# Reading a minibinder's interface with a discoidin domain, swap by swap

The surface this minibinder covers is made mostly of loops, with a short piece of strand alongside. It offers an acidic loop, several hydroxyl groups and backbone atoms available for hydrogen bonding, and a small hydrophobic patch bordered by a glutamate. It belongs to a discoidin domain-containing protein from a Chloroflexota bacterium, and the sequence shown may be just one domain of that protein.

Target sequence: MIQGEWKDAVIEKDGTVSAEVDLGRAYDTLIVIIPTIDEASVNVQVAEKTGGTFQDLYLTSLTDGDDDKPITTAGTGGATWTVPIGGFQFIKIKTSAAQTTAAVTFRVCGVRS

Starting binder, 73 residues: MSRYSEYYENPYYRELKRQLLEQAEQQGQQIQQMGPEEFFRYLKRLLRQGKLSPQQRRYFQMFRGFYREQAKA

This is the structural model for those sequences.
């Protein structure tokens, strides 16, 4: 079990997405500590390269239908969230609604089995 | 039509299709003729069967994000 360094993912006041976080290497799992935030769902974006295109992370349905679901959680605050990130190194944290009260700092680290 | 042209320019879609055509030569014509929706379902089947490499799984994740954005348009 390898656990990476804890890093900040900051969504600025009035924002919905953090700057890119470089986890330093590829990881299978992300641990996210969610602070108190304005009411919103929280999801993770991933990229193959620093400065590259970021895409929302989805769970792939086991059926043939087009019923994949985004990996999200409620952002009521004070929760630890564990997310499978499939070997990506570059991530962003995103909220479904703008954070109008203040900038919010998520703490994140990667875990590899 | 212009919607489908963006799929053909997506680097993850292109690389996945290229790799799978090389890996499944006897099925190459069938894969080549698949549109983006059919190819997405094919990738899901391969994922469920454990037939995608780690890189192919990451590329599929990138393509899935793009696919979902196009489906909302």
């Amino acid at each position: 079990m390898i656990q990476g360094e804890w890093k900040d993912a900051v969504i600025e006041k009035d924002g919905t997405v953090s700057a890119e976080v470089d986890l330093g290497r590829a990881y299978d799992t992300l641990i996210v500590i969610i602070p108190t935030i304005d009411e919103a769902s929280v999801n993770v974006q991933v990229a193959e390269k620093t400065g590259g295109t970021f895409q929302d992370l989805y769970l792939t349905s086991l059926t043939d239908g087009d019923d994949d679901k985004p990996i999200t959680t409620a952002g009521t605050g004070g929760a630890t969230w564990t997310v499978p990130i499939g070997g990506f190194q570059f991530i962003k944290i995103k909220t479904s609604a703008a954070q109008t009260t203040a900038a919010v700092t998520f703490r994140v680290c990667g875990v590899r089995s | 039509m212009s919607r489908y042209s963006e799929y053909y320019e997506n680097p993850y879609y292109r690389e996945l299709k290229r790799q799978l055509l090389e890996q499944a030569e006897q099925q190459g014509q069938q894969i080549q003729q698949m549109g983006p929706e059919e190819f997405f379902r094919y990738l899901k089947r391969l994922l469920r069967q454990g037939k995608l490499s780690p890189q192919q799984r990451r590329y599929f994740q990138m393509f899935r994000g793009f696919y979902r954005e196009q489906a909302k348009a």

All structures here are predicted, and every effect is computed from the modelled interface rather than measured.

In the starting design, binder helix 3 places K44, L47 and R48 against the target loop running from T60 to D68. Helix 4 stretches from target E48, across the patch formed by target V46, A47 and F88, to target Y58 and D68. Target residues are labelled as such throughout, and all others belong to the binder. Each mutant is made from and compared with the reference, meaning the best design so far, which at first is the starting binder.

## 1. Y59K

The Y59K mutant ranks lower than the reference and is set aside. Y59, on helix 4, rests against target E48. A lysine might seem a natural partner for that glutamate, yet the mutant cannot be placed reliably on the target. The broad tyrosine side chain may offer something that a flexible, charged one does not.

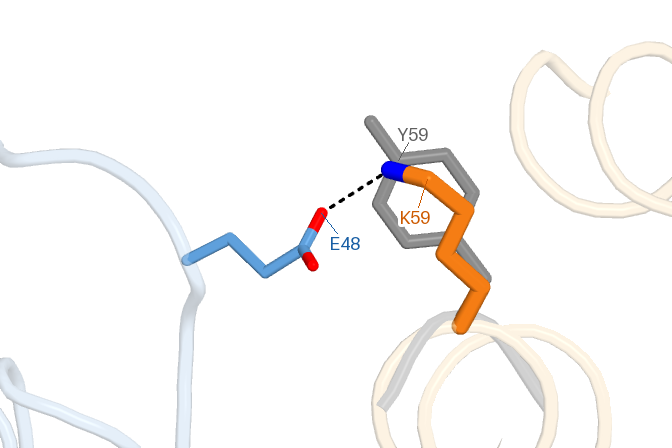
Binder swap Y59K beside target E48, with the old side chain gray, the new one orange and target residues blue, as in all the close-ups. Dashes in these pictures mark polar contacts in a single prediction; the text goes by what most predictions agree on, which may be fewer bonds.

## 2. K44R and R58E

Swapping K44R and R58E together has a large negative predicted effect. In the reference, K44 forms salt bridges with target D67 and D68 and hydrogen bonds to the backbone of target T63 and G65. R58, on helix 4, pairs with target E48 and lies against target G87 and F88.

The mutant has no dependable pose. K44R preserves charge while R58E would put an acid next to an acid, so repulsion is a reasonable suspect, although the two swaps cannot be separated here.

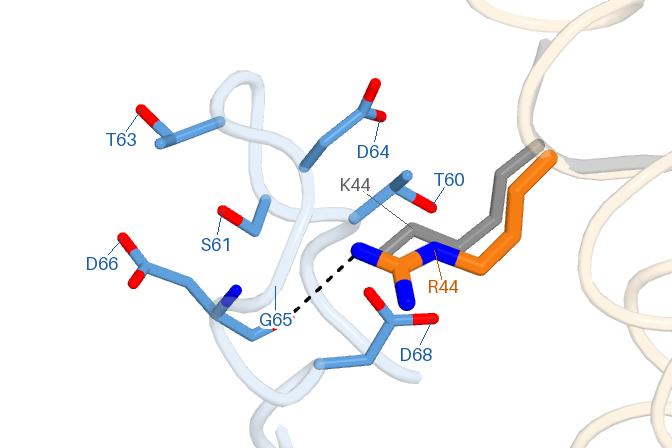
Binder swap K44R with target S61, D64, D68 and neighboring loop residues.

## 3. Y59L

With Y59L, the design ranks lower. The position of the binder is again uncertain, so there is no telling whether leucine reaches target E48. Since neither a positive nor an aliphatic side chain stands in for tyrosine, its ring or its hydroxyl probably matters.

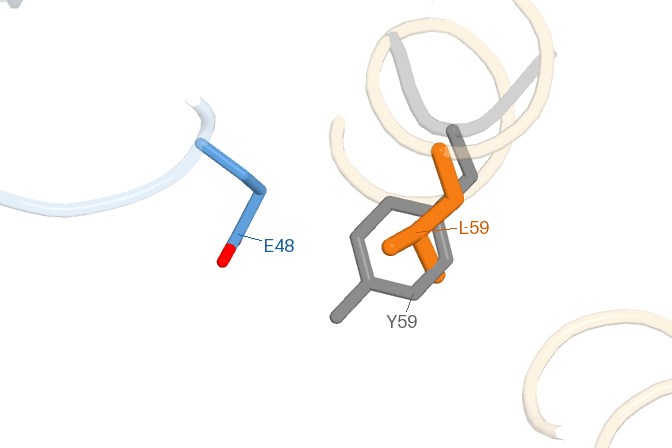
Binder swap Y59L next to target E48.

## 4. L47F and R68H

The mutant carrying L47F and R68H ranks far higher and becomes the reference. On helix 3, F47 sits against target T60 as leucine did, now with a larger, flatter surface. On helix 4, H68 keeps arginine's packing against target Y58 and D68, but a hydrogen bond to that aspartate replaces the salt bridge. Elsewhere, R48 gains a hydrogen bond to the backbone of target S61.

The two rings may seat the binder more snugly along the loop. Neither can be credited alone, and both are carried forward.

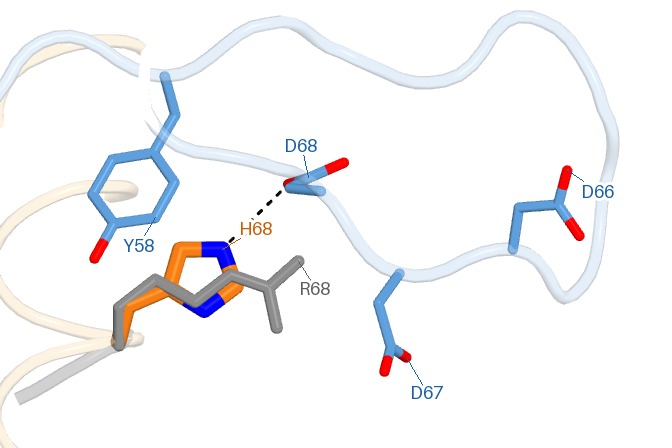
Binder swap R68H among target Y58, D66, D67 and D68.

## 5. F40L and F47A

For F40L combined with F47A, the predicted effect is negative. F40, on helix 3, only grazes target D68, and L40 makes no lasting contact. Alanine at 47 reduces the packing on target T60 to a light touch. Q61 picks up a hydrogen bond to the backbone of target Y58, which does not make up the difference. Lost bulk is a plausible cause, at either position or both.

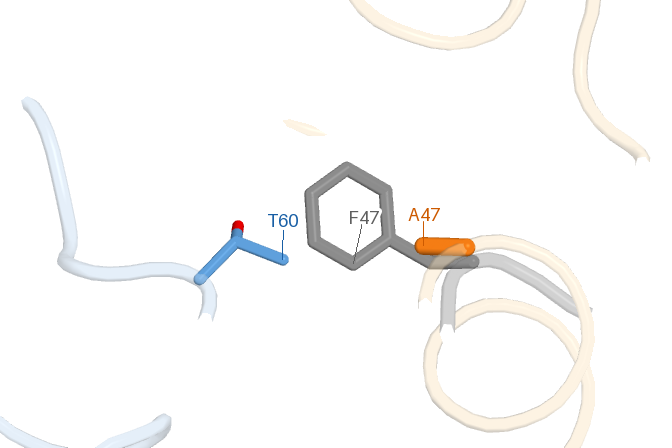
Binder swap F47A opposite target T60.

## 6. R58N

R58N on its own ranks far lower. Asparagine still touches target F88 and forms a hydrogen bond to the backbone of target G86, but the salt bridge to target E48 is gone. Y59 also loses its packing on that glutamate, while Y12, on helix 2, gains a hydrogen bond to it. Neutral hydrogen bonds appear to be a poor exchange for arginine's reach and charge.

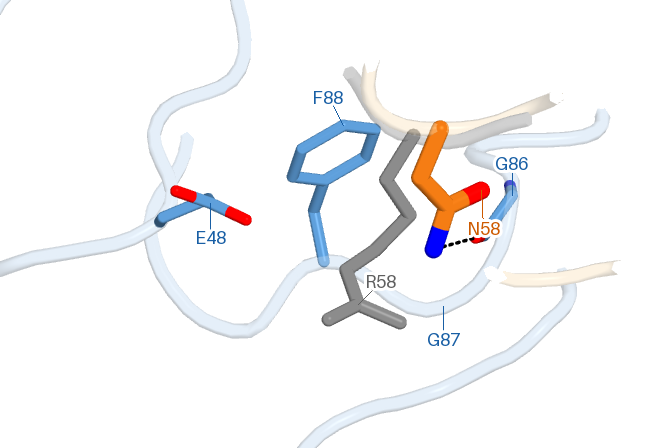
Binder swap R58N with target E48, G86, G87 and F88.

## 7. F40Y and R58W

Together, F40Y and R58W have a strongly negative predicted effect. The first adds a hydroxyl to a ring at the fringe of the interface, near target D68. The second replaces the charged partner of target E48 with a bulky neutral ring. No trustworthy pose emerges. The result agrees with R58N in suggesting a need for arginine, though F40Y may contribute.

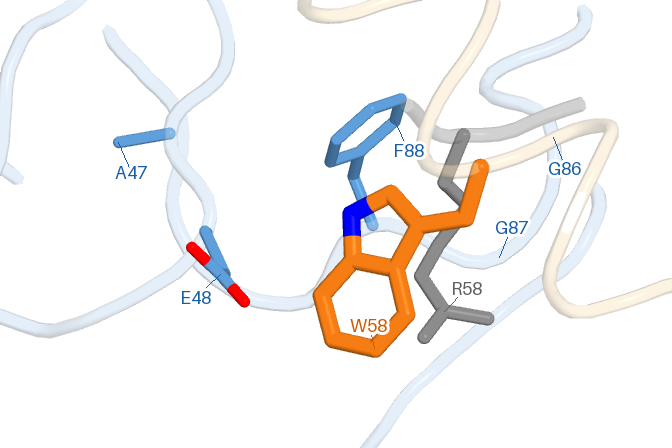
Binder swap R58W near target A47, E48, G86, G87 and F88.

## 8. F60L

The F60L swap leaves the design ranked far lower. F60, on helix 4, only brushes target T60 in the reference, and leucine has no steady contact. Q61 gains a hydrogen bond to the backbone of target Y58. These small changes do not explain so large a drop. One possibility is that the ring supports the binder's own helical packing.

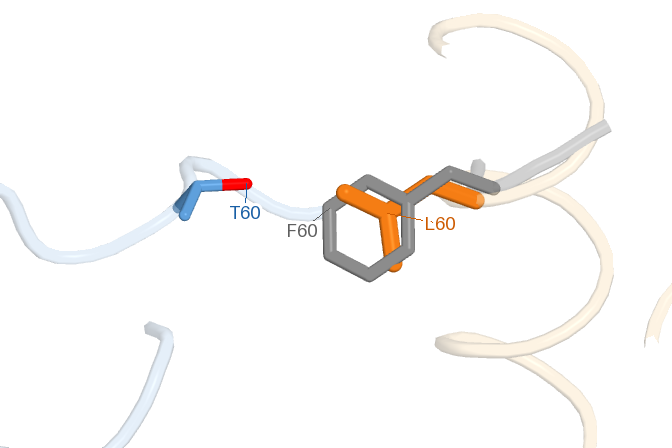
Binder swap F60L beside target T60.

## 9. M62L and R64F

Pairing M62L with R64F gives a mutant that ranks far lower. In the reference, M62 nestles among target V46, A47, Q55 and F88. R64 hydrogen bonds to target T60 and the backbone of target Y58, and also leans on target D68.

The prediction settles on no clear arrangement for the mutant. Branched leucine may fit the patch less well than flexible methionine, and a phenylalanine side chain cannot make arginine's hydrogen bonds. Either swap could be responsible.

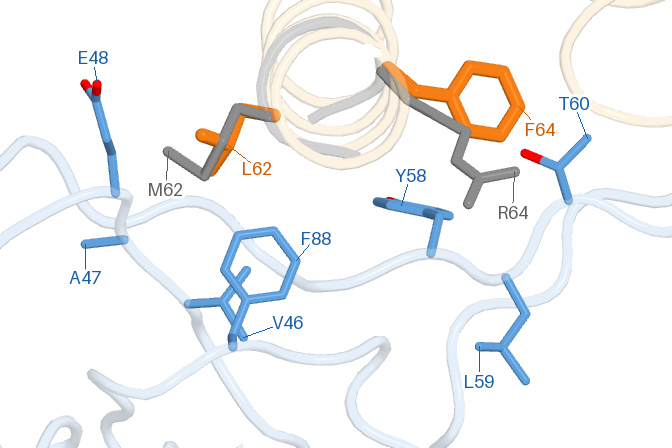
Binder swaps M62L and R64F with target residues including V46, A47, Y58, T60 and F88.

## 10. Q61A and E69Y

The predicted effect of Q61A with E69Y is large and negative. Q61 lies against target L57 and F88, whereas alanine reaches only the latter. Farther along helix 4, position 69 skims target Q55 both before and after the swap.

The whole binder shifts, and two salt bridges disappear: K44 to target D68 and R58 to target E48. The cost may therefore arise partly away from the swapped positions, though which swap moves the binder is unresolved.

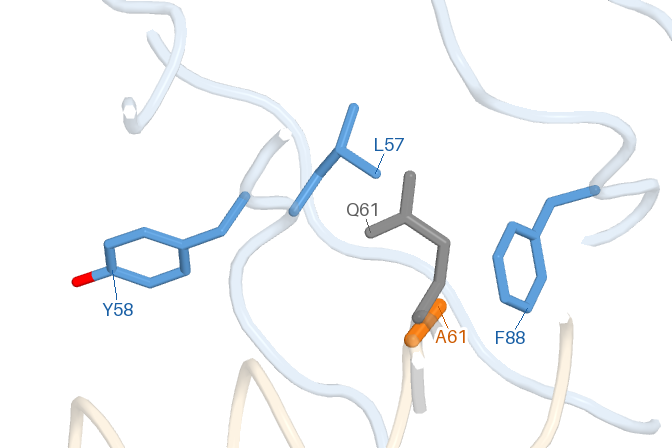
Binder swap Q61A with target L57, Y58 and F88.

## 11. M62S

M62S ranks far lower than the reference. Methionine's contacts with target V46, A47, Q55 and F88 give way to a complex too uncertain to interpret. Serine is short and polar, so it probably cannot cover this largely hydrophobic patch.

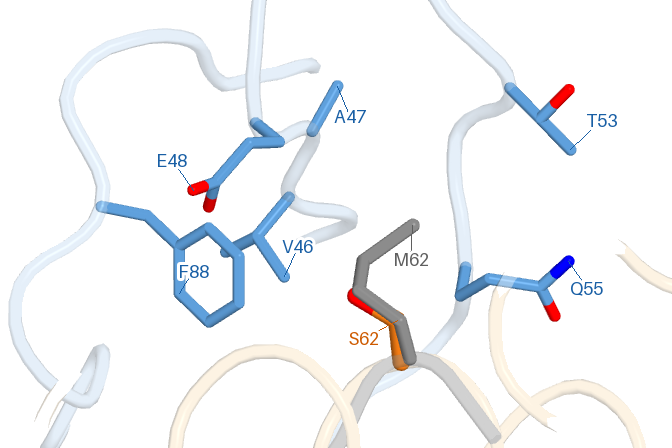
Binder swap M62S facing target V46, A47, Q55, F88 and nearby residues.

## 12. F60Q

For F60Q, the predicted effect is strongly negative. As with leucine, the faint contact with target T60 fades and Q61 bonds to the backbone of target Y58. A polar and an aliphatic replacement now give the same result. This suggests a structural role for the aromatic ring that its target contacts do not reveal.

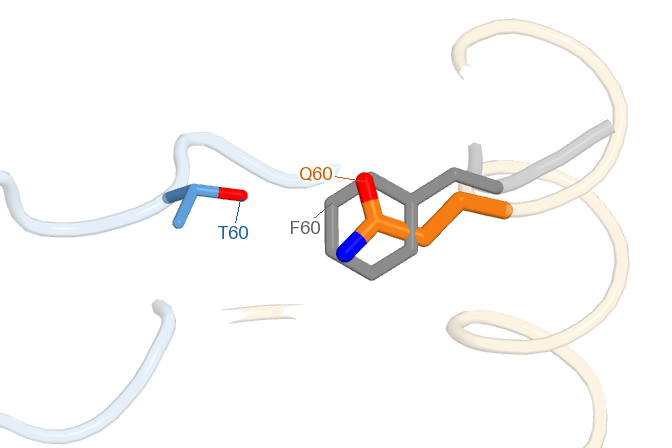
Binder swap F60Q beside target T60.

## 13. R64Q

R64Q ranks higher and joins L47F and R68H in the new reference. Glutamine keeps the packing on target Y58 and the hydrogen bond to target T60. It gives up the bond to the backbone of target Y58 and forms one with target D68. Meanwhile F60 settles against target T60, and R58 loses its packing on target E48 and G87 but retains its salt bridge.

Positive charge is evidently dispensable at 64 in these predictions. A shorter side chain that still makes hydrogen bonds may fit this part of the loop better.

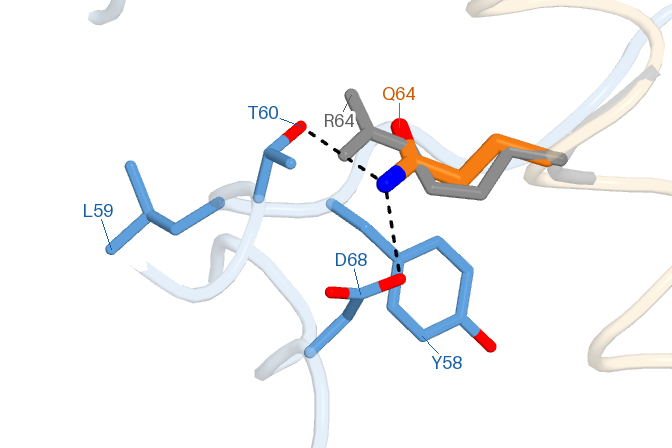
Binder swap R64Q among target Y58, L59, T60 and D68.

## 14. F40E

Introducing F40E makes the design rank far lower. The only contact lost is a glancing one with target D68, too little to account for the result. Glutamate may be unwelcome near the acidic loop, or the phenylalanine may help hold the binder's fold together.

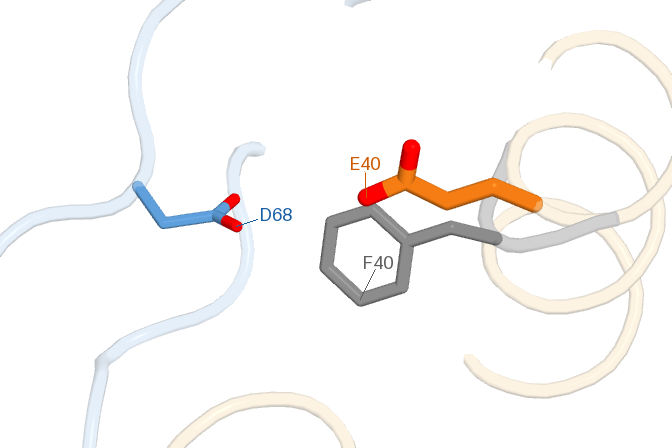
Binder swap F40E near target D68.

## 15. G65N

G65N has a large negative predicted effect. This glycine on helix 4 lies just within reach of target Q55, D56 and Y58, and with asparagine the binder finds no reliable placement. Light contacts need not mean spare room: having no side chain may be what lets the helix approach so closely.

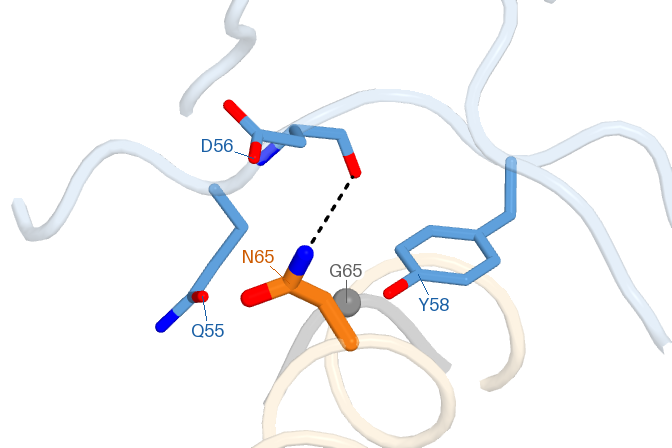
Binder swap G65N opposite target Q55, D56 and Y58.

## 16. K44V and G65K

The double mutant with K44V and G65K ranks far lower. In the current reference, K44 rests on target T60, hydrogen bonds to target S61 and forms a salt bridge with target D68. Valine's side chain can make neither polar interaction, and lysine at 65 could crowd target Q55, D56 and Y58. With two swaps and no credible pose, both explanations remain tentative.

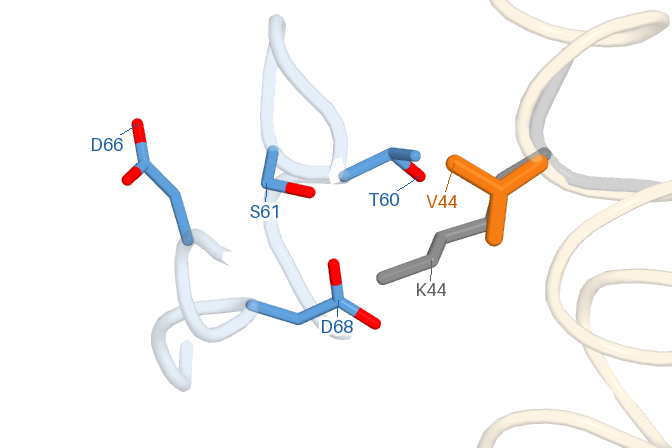
Binder swap K44V, laid onto the earlier design's pose, with target T60, S61, D66 and D68.

## 17. K44N and R45L

When K44N accompanies R45L, the predicted effect is strongly negative, and the reference stands. N44 only skims target T60, S61 and D67, without lysine's hydrogen bond or salt bridge. R45 pairs with target D64, whereas L45 has no stable contact. Removing two positive charges from helix 3 probably spoils its match with the acidic loop, though each swap's share is unknown.

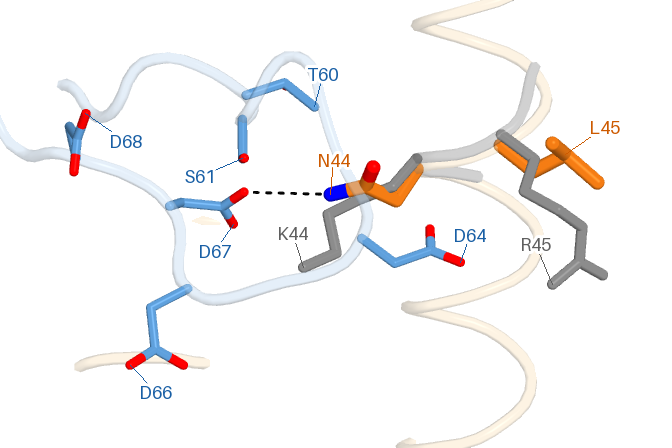
Binder swaps K44N and R45L with target T60, S61, D64, D66, D67 and D68.

## The final design

The best design overall is mutant 13, which carries L47F, R64Q and R68H. It ranks far higher than the starting binder, and its interface is predicted with confidence.

Final sequence: MSRYSEYYENPYYRELKRQLLEQAEQQGQQIQQMGPEEFFRYLKRLFRQGKLSPQQRRYFQMFQGFYHEQAKA

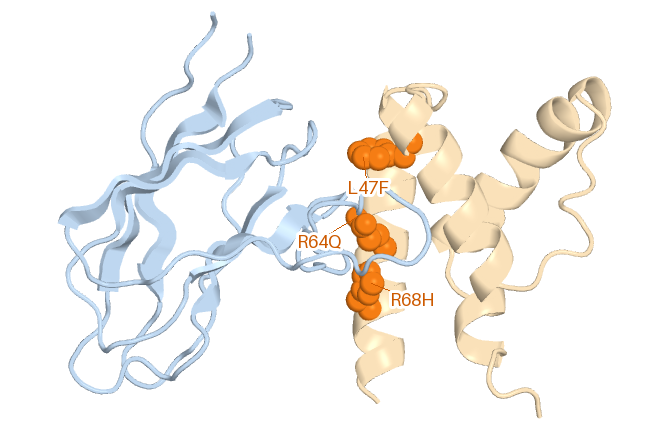
The whole final complex, with the target pale blue, the binder pale orange and the side chains that differ from the start as orange spheres.

## What this target wants from a binder

The predictions favor positive charge in specific places. K44, R45 and R48 on helix 3 meet target D64 and D68, although support for R48 comes from its contacts alone. At the other end of the site, R58 pairs with target E48, and tyrosine is preferred beside it at 59.

Between these charged regions, the predictions favor close packing and hydrogen bonds. M62 supplies a long hydrophobic side chain for the patch at target V46, A47 and F88, with Q61 alongside. F47 and F60 cover target T60, while the polar Q64 and H68 lie against target Y58 and hydrogen bond to target D68. The benefit of Q64 is seen on its own, but that of F47 and H68 only as a pair.

The swaps to avoid, on this computed evidence, are those that strip positive charge from 58 or from 44 and 45 together, put a small polar residue at 62, or add bulk at 65. F40 and F60 are also best kept, since both matter more to the ranking than their modest target contacts suggest.